User: The target is N-acetyl-gamma-glutamyl-phosphate reductase from Cereibacter sphaeroides, and its sequence is: MVQNIAILGASGYTGAELVRLIATHPSMRIVALSGDRKAGMAMAEVFPFLRHLDLPRLQKIEEIDFSSVDLAFCALPHATSQAVIAGLPRDLKIVDLSADFRLRDPAAYETWYGKPHAAPELQKEAVYGLTEFYRDEIRAARLVAGTGCNAATGQYAIRPLIEAGVIDLDDILIDLKAGVSGAGRSLKENLLHAELSEGTHAYSAGGRHRHLGEFDQEFSKIAGRPVQVRFTPHLTPMNRGILANVYVKGDPQAVHRALTERYLTETFLEVLPFGALPSTRDIRGSNYVHIGVIGDRVPGCAMVVAVLDNLCKGSSGQAIQNANLMLGLDEAEGLRLAPVFP
The starting binder, the first incumbent, is: LEKYFEKFLDDFEYNPKNFKEKVRRVLRKIKYQLLDPEIYREFLKKFFKVALERYKKTKNKRLLDVLELIVEEMGKDSKELKILFEEAKKL

Here is the predicted structure of the unmutated complex.
């Protein structure tokens, strides 16, 4: 049975990615698209590469008839999803791609996002959408909160290691390289071509990046005690992709085995043979994660390298994977696209 | 390891669509990710054991296909498992 899909906030990178993936999804049909400033426009006017698709015109959210919608993706700017989702029908299933419902503790939300949460009672219903670790909860959920893309990448590299007890929890370092599309489609001077091309820089360093809230929450939960990681993201001149170098204290072979055992039966997680390292080139445009492990120069230390596409597995691909579960579909349906090489 | 095979087979009964392709993907991962022959055999034997025990309890005939695919993947080292598979077919 084909499911009727609405996409709220369809004019950004994640909205375009949702349309790209859903257009060939055999069990999903887009019946509504929202865009406030672009209401009334065809999607082909916003994204000419979609002109071959038969898509609804963009509407304002209040103009959408949700009575026939099975699930809505919410790709609105941060801090706007709280009020919008609170106003949607109680029986509508929702995958929120924004940060608004990721943190279970409203006090943690205020710390990282600078404002009190506008919908703290609704937050109690939200399930954290790291699919491979919350599958059963997601199947039963009405509201799923998609993860931060850097947070997903780091968690895929680290979460099984904590679960298996094979690393020192007080000595975890993430040195991460992110593609520029992760900063969003809004016009900003520091994102202009002349300011981004041919250069790389650290940002939100020294414990300032909002995705640390997700690491704190999830790693401490798994460990049963506070766990903090050192995390430095970098903005690199590539459109798509994340590469995370993760440095841990633990036996490299035990680290590799823990990841292999945990992900062996997971469709989208590929652990490479010990000693092989992945490239973002190998997953670009796809819902796959590649993870490599090598021994570090210092005995008893390991390096884990994880790569994924920040717009696909790190955002809209994850969202569709979560929606598949919420709708009782095959988890991988519509997501088996091969990477775009090179 | 066995707990992840158990969860995989739980989903198999819950959503059986494309089950052979899902099993073949797991087997290809074992083949391509595990270069140590002893670890490779360990993983295949553990998968076989979990699937065999579940077949004995449920009699779900699709699990015989899982057992057969594992025997086929193990190839020349499959003698012990092939005997168990042939015995399972009689149940």
């Amino acid at each position: 049975m084909v499911q009727n899909i609405a996409i709220l906030g369809a004019s950004g990178y994640t909205g375009a990615e949702l349309v790209r993936l859903i257009a060939t999804h055999p069990s999903m049909r887009i019946v509504a698209l929202s865009g406030d400033r672009k209401a009334g426009m065809a999607m082909a006017e916003v994204f000419p590469f979609l002109r071959h698709l038969d898509l609804p015109r963009l509407q304002k959210i209040e103009e959408i008839d949700f009575s026939s919608v099975d699930l809505a993706f919410c790709a609105l700017p941060h801090a706007t999803s709280q009020a919008v989702i609170a106003g949607l029908p109680r029986d509508l299933k929702i995958v929120d791609l924004s940060a608004d419902f990721r943190l279970r503790d409203p006090a943690a939300y205020e710390t990282w996002y600078g404002k009190p949460h506008a919908a703290p009672e609704l937050q109690k219903e939200a399930v954290y959408g790291l699919t491979e670790f919350y599958r059963d909860e997601i199947r039963a959920a009405r509201l799923v909160a998609g993860t931060g893309c850097n947070a997903a990448t780091g968690q895929y590299a680290i979460r099984p290691l904590i679960e298996a007890g094979v690393i020192d929890l007080d000595d975890i370092l993430i040195d991460l390289k992110a593609g520029v599309s992760g900063a969003g489609r809004s016009l900003k001077e520091n994102l202009l071509h002349a300011e981004l091309s041919e250069g790389t820089h650290a940002y939100s360093a020294g414990g300032r990046h909002r995705h640390l809230g997700e690491f704190d929450q999830e790693f401490s939960k798994i460990a049963g005690r506070p766990v903090q990681v050192r995390f430095t993201p970098h903005l690199t001149p590539m459109n798509r992709g994340i590469l995370a170098n993760v440095y841990v204290k633990g036996d490299p072979q035990a680290v590799h085995r823990a990841l292999t055992e945990r992900y062996l039966t997971e469709t989208f997680l590929e652990v490479l043979p010990f000693g092989a390292l992945p490239s973002t080139r190998d997953i670009r445009g796809s819902n796959y994660v590649h993870i490599g492990v090598i021994g570090d120069r210092v005995p008893g230390c390991a390096m884990v390298v994880a790569v994924l596409d920040n717009l696909c597995k790190g955002s809209s691909g994850q969202a569709i994977q979560n929606a598949n579960l919420m709708l009782g579909l095959d988890e991988a349906e519509g997501l088996r696209l091969a990477p775009v090489f090179p | 390891l066995e707990k992840y095979f158990e969860k995989f087979l739980d989903d198999f009964e819950y959503n059986p669509k494309n089950f052979k392709e899902k099993v073949r993907r797991v087997l290809r991962k074992i083949k391509y990710q595990l270069l140590d022959p002893e670890i490779y055999r360990e993983f295949l034997k553990k998968f076989f054991k979990v699937a065999l025990e579940r077949y004995k309890k449920t009699k779900n005939k699709r699990l015989l296909d899982v057992l057969e695919l594992i025997v086929e993947e193990m190839g020349k080292d499959s003698k012990e498992l092939k005997i168990l598979f042939e015995e399972a077919k009689k149940l």
Every structure and binding outcome discussed here is a computed estimate, and only experiments could confirm it. Should Q33V+E42W+F43L be considered a gain-of-binding variant?

Model: No, it is predicted to lose binding, and by a wide margin. In the incumbent, Gln33 on helix 2 hydrogen-bonds to the target's Glu270 and to the backbone of its Val271. On helix 3, Glu42 forms a salt bridge with the target's Arg257, and Phe43 lies against its Glu261 and Leu264. The model finds no reliable placement for the new design. Val33 and Trp42 cannot replace the polar and charged partners, which may contribute, but the three substitutions can't be separated.

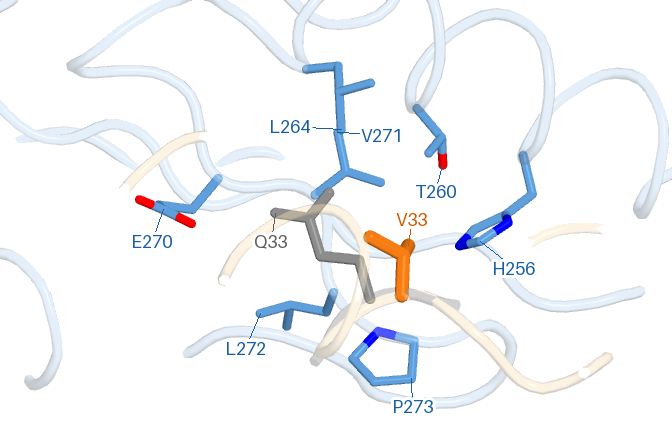
Q33V beside target residues Glu270, Val271 and Pro273, with the old side chain in gray, the new one in orange and the target in blue. Only one of the repeated predictions is pictured each time, with dashes for its possible hydrogen bonds; some don't hold up in repeat predictions, and the text doesn't count them.

User: The incumbent stays, then. What verdict would you give D11G+Q33R+L35I for binding the target?

Model: Unfavourable; predicted binding goes down sharply. Asp11 on helix 1 pairs with the target's Arg139, Gln33 has the hydrogen bonds just described, and Leu35, in the loop after helix 2, rests on the target's Pro273. The variant has no dependable modelled pose. Gly11 has no charge to offer Arg139, a likely cost, though the blame can't be divided among the three.

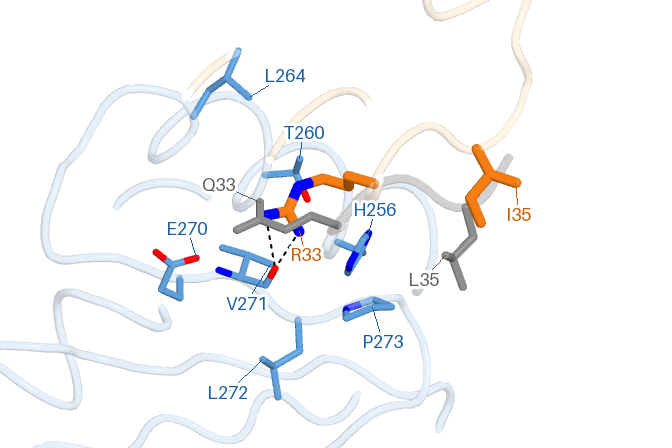
Q33R and L35I near target residues Glu270, Val271 and Pro273.

User: Would V26A+Q33F+F43A make the same incumbent better?

Model: Probably not; it looks much worse. Val26 on helix 2 covers the target's Leu264 and Thr265, while Phe43 covers Glu261 and Leu264. Once again the predicted complex has no trustworthy arrangement. Alanine at 26 and 43 offers less nonpolar surface, so weaker packing is a plausible reason. Phe33 also gives up the glutamine's hydrogen bonds.

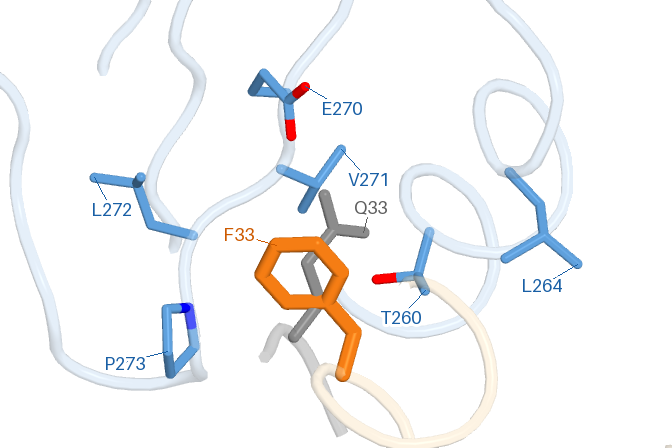
Q33F near target residues Leu264, Glu270, Val271 and Pro273.

User: Evaluate the effect of Y4K+L35I+E42W on the affinity of the incumbent for the target.

Model: Predicted affinity decreases greatly. Tyr4 on helix 1 lies against the target's Glu261 and Arg262, Leu35 against Pro273, and Glu42 pairs with Arg257. None of these contacts can be confirmed in the variant, because its pose is unreliable. Trp42 has no negative charge for Arg257, and Lys4 brings a positive charge near Arg262. Either could hurt, but neither is tested alone.

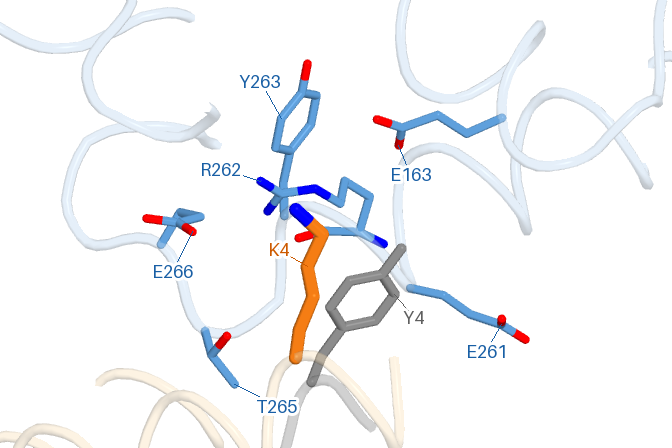
Y4K near target residues Glu261, Arg262 and Thr265, with the variant laid onto the earlier design's pose.

User: Should L1V+Y4W+F5M be considered a gain-of-binding variant?

Model: No, it is predicted to lose binding, though less severely than the designs so far. Leu1, in the N-terminal loop, touches the target's Glu261, and Phe5 on helix 1 covers Leu264 and Thr265. Val1 and Met5 keep no steady contact, while Trp4 packs on Glu261 and Leu264. The whole binder shifts: Lys7 and Asp11 lose their salt bridges with the target's Asp136 and Arg139, and Gln33 loses its bond to Glu270. A new salt bridge from Glu21 to Arg336 apparently doesn't compensate.

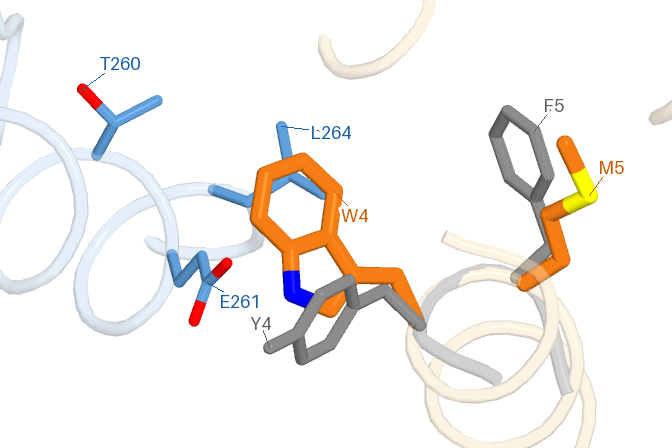
Y4W and F5M near target residues Thr260, Glu261 and Leu264, with the old binder laid onto the new pose.

User: What verdict would you give D11F+R25Y+K29I?

Model: Unfavourable; predicted binding falls steeply. The incumbent's Asp11 pairs with the target's Arg139. On helix 2, Arg25 forms a salt bridge with Glu270 and hydrogen-bonds to the backbone of Thr267, and Lys29 hydrogen-bonds to the backbone of Tyr263, Glu266 and Leu269. The variant yields no convincing pose. All three substitutions remove charge, and Ile29 cannot hydrogen-bond through its side chain, so lost polar contacts are a likely reason.

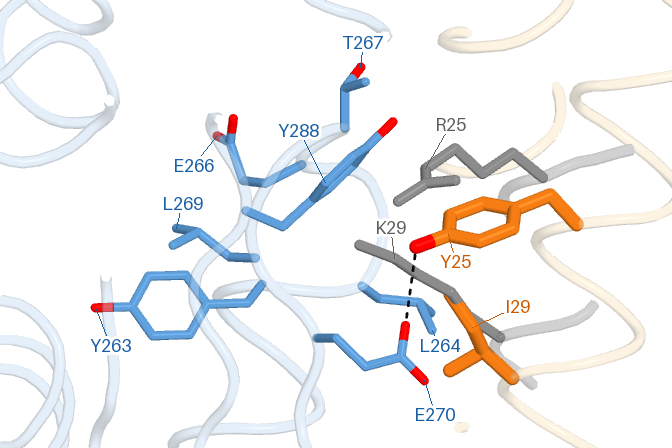
K29I and R25Y near target residues Tyr263, Glu266, Thr267, Leu269 and Glu270.

User: Would N15H+Q33A+F43Y make the binder better?

Model: Probably, yes; it is predicted to bind better and becomes the incumbent. Asn15, in the loop after helix 1, only grazes the target's Leu329 and Asp330. His15 packs on both and hydrogen-bonds to the backbone of Leu329. Tyr43 keeps the phenylalanine's packing on Glu261 and Leu264 and adds a hydrogen bond to Glu261. Ala33 gives up the glutamine's bonds and makes only light contact. The gains at 15 and 43 may outweigh that loss, but their shares are unknown.

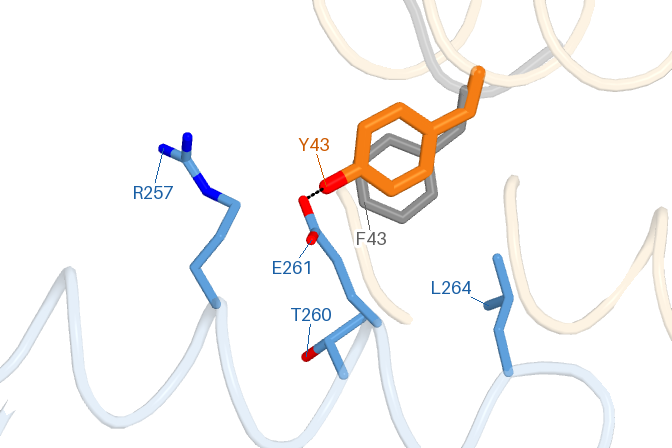
F43Y near target residues Arg257, Thr260, Glu261 and Leu264.

User: With those three carried forward, evaluate the effect of F5Y+K22E+Y43E on affinity.

Model: Predicted affinity decreases greatly. Phe5 packs on the target's Leu264 and Thr265, Lys22 on helix 2 pairs with Asp330, and Tyr43 bonds to Glu261. The new design loses its confident placement. Glu22 and Glu43 would each set a negative charge near an acidic target residue, so repulsion is a reasonable inference.

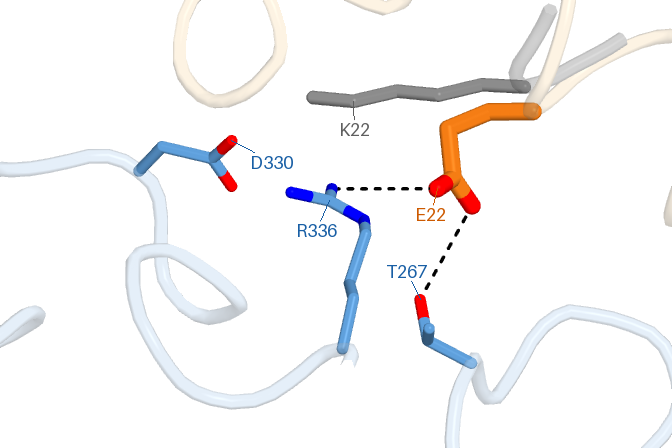
K22E near target residues Thr267, Asp330 and Arg336.

User: Should F8E+Y32W+L34M be considered a gain-of-binding variant of this incumbent?

Model: No, it is predicted to lose a great deal of binding. Phe8 on helix 1 packs on the target's Thr265, Tyr32 near the end of helix 2 makes slight contact with Pro273, and Leu34 in the following loop rests on Thr260. No firm pose survives. Glu8 swaps a nonpolar ring for a charge, which may be the most disruptive change, but the design doesn't isolate it.

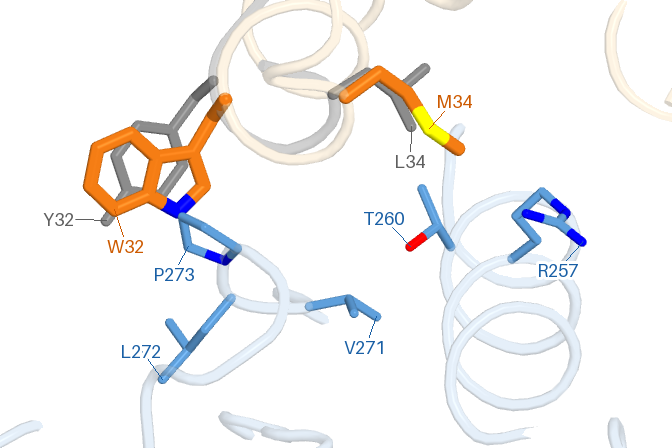
L34M and Y32W near target residues Arg257, Thr260, Val271 and Pro273.

User: What verdict would you give Y4E+V26I+K29I?

Model: Unfavourable; predicted binding drops heavily. Tyr4 packs on the target's Arg262, Val26 on Thr265, and Lys29 hydrogen-bonds to the backbone of Tyr263, Leu264, Glu266 and Leu269. The model can't place the variant with confidence. Ile29 would forfeit that set of hydrogen bonds, a probable contributor, while Ile26 is a milder, still nonpolar change.

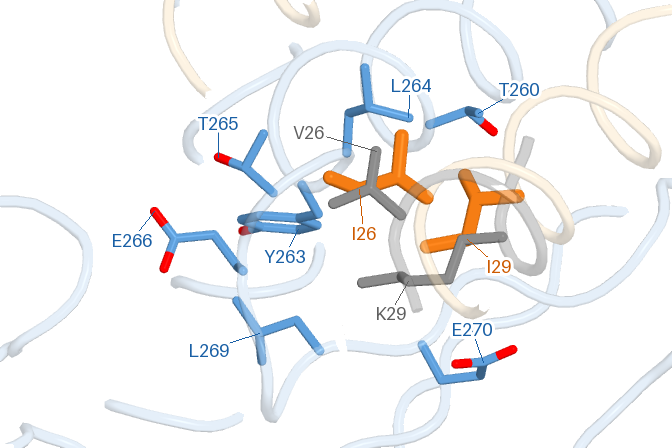
K29I and V26I near target residues Tyr263, Leu264, Thr265, Glu266 and Leu269.

User: Would Y4W+F8Y+D11L make the incumbent better?

Model: Probably not; it looks far worse. Yet Trp4 still packs on the target's Arg262 and Tyr8 on Thr265, just as their predecessors do. Asp11 makes only slight contact with Arg139 in this incumbent's model, and Leu11 makes similarly slight contact with Arg135 and Arg139. The contacts don't account for so large a predicted drop.

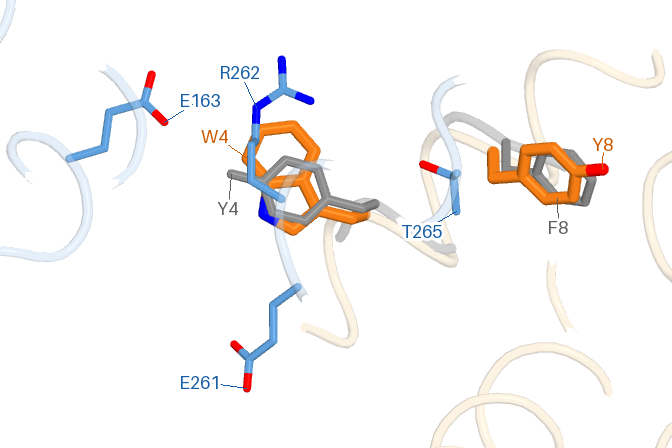
Y4W and F8Y near target residues Glu163, Glu261, Arg262 and Thr265.

User: Evaluate the effect of R25M alone on the affinity of the incumbent.

Model: Predicted affinity increases, and Met25 is carried forward. In this incumbent, Arg25 on helix 2 sits close to the target's Arg336, with like charges facing each other. Met25 instead packs on Glu266 and Thr267. Removing the repulsion while adding nonpolar contact is a sensible explanation, and here the gain belongs to a single substitution.

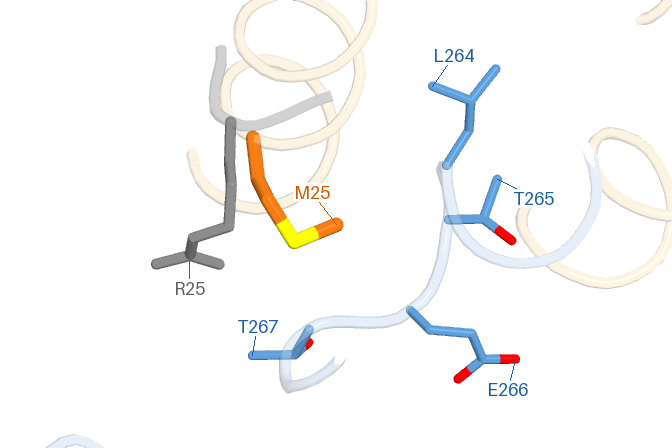
R25M near target residues Leu264, Thr265, Glu266 and Thr267.

User: Should R28E, also alone, be considered a gain-of-binding variant?

Model: No, it is predicted to lose binding. Arg28 on helix 2 forms a salt bridge with the target's Glu270, and Glu28 keeps no steady contact. The reversed charge probably turns attraction into repulsion. Tyr32 picks up packing on Leu272, which evidently isn't enough.

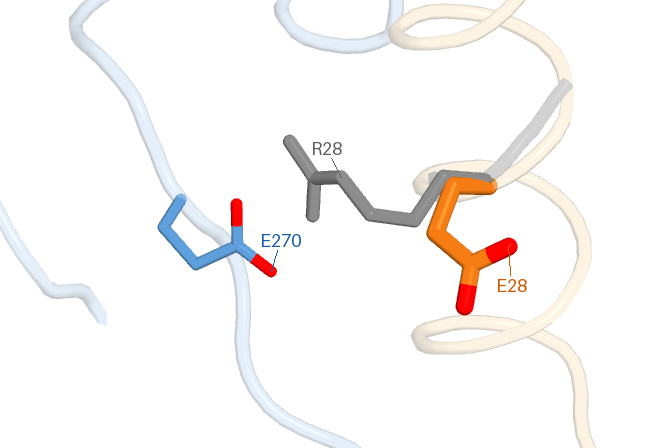
R28E near target residue Glu270.

User: What verdict would you give Y4N+F5Y+I30Y?

Model: Unfavourable; predicted binding goes down by a large step. Tyr4 packs on the target's Glu261 and Arg262, but the smaller Asn4 only brushes them. Tyr5 keeps the phenylalanine's contact with Thr265 and adds Leu264, and Tyr30 on helix 2 stays on Leu264 as Ile30 does. The weakened contact at 4 may matter, but it hardly explains the full drop.

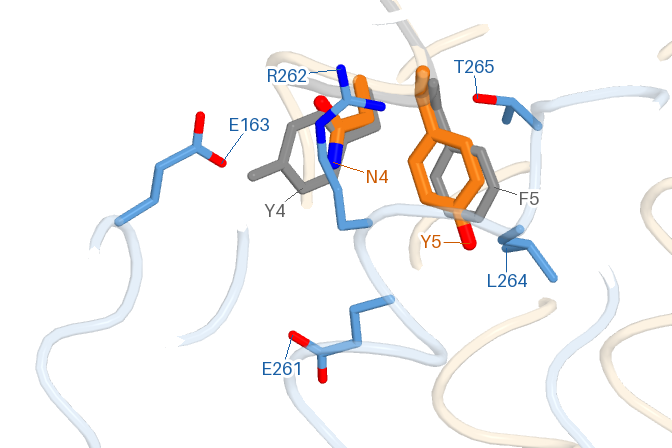
Y4N and F5Y near target residues Glu261, Arg262, Leu264 and Thr265.

User: Would D11E+Y14R+H15F make the incumbent better?

Model: Probably, yes; predicted binding improves, and all three substitutions are carried forward. Glu11 keeps the aspartate's salt bridge with the target's Arg139. Tyr14, at the end of helix 1, has no steady contact, whereas Arg14 packs on Arg139 despite their like charges. Phe15 holds the histidine's place on Leu329 and also reaches Gly328. Added nonpolar contact at 15 may help, and it comes despite losing Tyr4's packing on Glu261 and Lys7's salt bridge with Asp136.

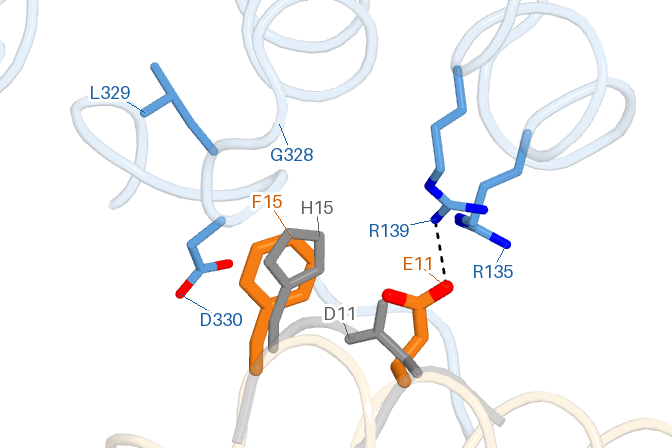
H15F and D11E near target residues Arg135, Arg139, Gly328 and Leu329.

User: Evaluate the effect of M25E+V26Q+Y43H on the affinity of this new incumbent.

Model: Predicted affinity decreases greatly, despite some new polar contacts. Glu25 gains a salt bridge with the target's Arg336 but gives up methionine's packing on Thr265 and Thr267. Gln26 stays on Thr265 and hydrogen-bonds to the backbone of Leu264. His43 barely meets Glu261 and Leu264, where Tyr43 packs on both and hydrogen-bonds to Arg257 and Glu261. The lost contacts at 43 are a likely factor, not a proven one.

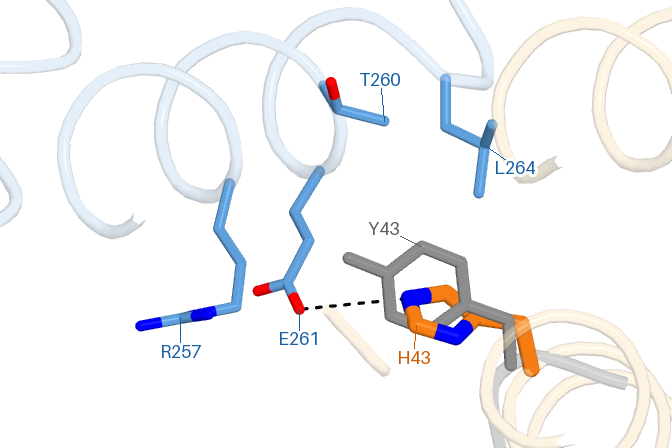
Y43H near target residues Arg257, Thr260, Glu261 and Leu264.

User: Should Y4F+F5Y+F8M be considered a gain-of-binding variant?

Model: No, it is predicted to lose binding by a wide margin. Phe4 still packs on the target's Arg262 and Met8 on Thr265, while Tyr5 moves from Thr265 to Leu264. Leu1 loses Glu261, and both Met25 and Val26 lose Thr265. That thinner nonpolar cover may contribute, though no single substitution can be blamed.

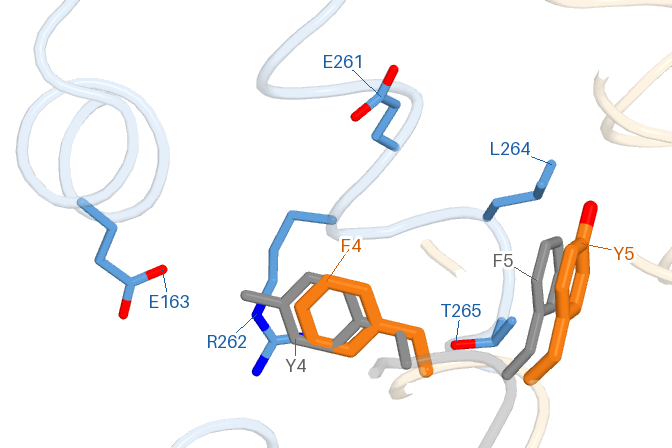
Y4F and F5Y near target residues Glu261, Arg262, Leu264 and Thr265.

User: Which design is the overall best, and what does this target want from a binder?

Model: The best is the incumbent carrying D11E, Y14R, N15F, R25M, Q33A and F43Y relative to the start, and it is predicted to bind far better than the starting design. Its sequence is: LEKYFEKFLDEFERFPKNFKEKVRMVLRKIKYALLDPEIYREYLKKFFKVALERYKKTKNKRLLDVLELIVEEMGKDSKELKILFEEAKKL

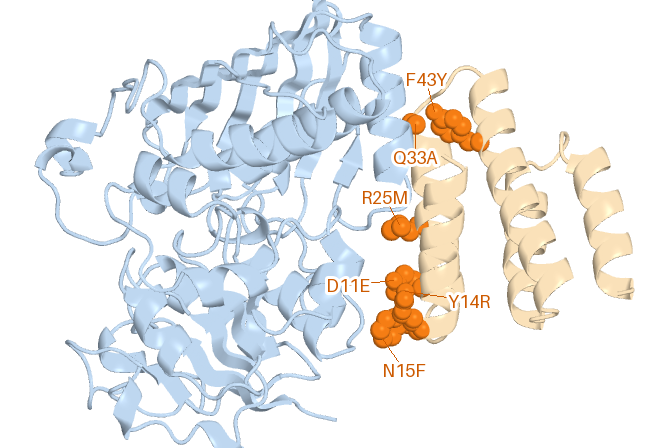
The whole final complex, with the target in pale blue, the binder in pale orange and the changed side chains as orange spheres.

The predictions favor a nonpolar patch bordered by well-matched charges. Around the target's Leu264 and Thr265, keep Phe5, Phe8, Val26 and Ile30; every design that changes one of them is predicted to do worse, though always alongside other substitutions. The same holds for Tyr4 by Arg262, where even Trp and Phe fail in company.

Position 43 favors tyrosine, which can both pack and hydrogen-bond; Leu, Ala, Glu and His all appear in losing combinations. Position 15 favors a side chain that covers Leu329, with Phe the latest choice.

For charge, favor an acid at 11 facing Arg139, Glu42 facing Arg257, Lys22 facing Asp330, and Lys29 for its hydrogen bonds to the target's backbone. Arg28 facing Glu270 has the clearest support, since reversing its charge alone is predicted to weaken binding. Position 25 is the clearest gain: methionine alone improves on arginine, while Tyr and Glu there sit in losing combinations. At 33, small Ala appears in a winning combination, and Val, Arg and Phe only in losing ones.

Avoid placing a charge in the nonpolar patch or facing a target residue of like charge. Arg14 beside Arg139 is a reminder that the second rule has exceptions. Matching contacts are no guarantee either, since some designs keep most of theirs and are still predicted to fall far behind.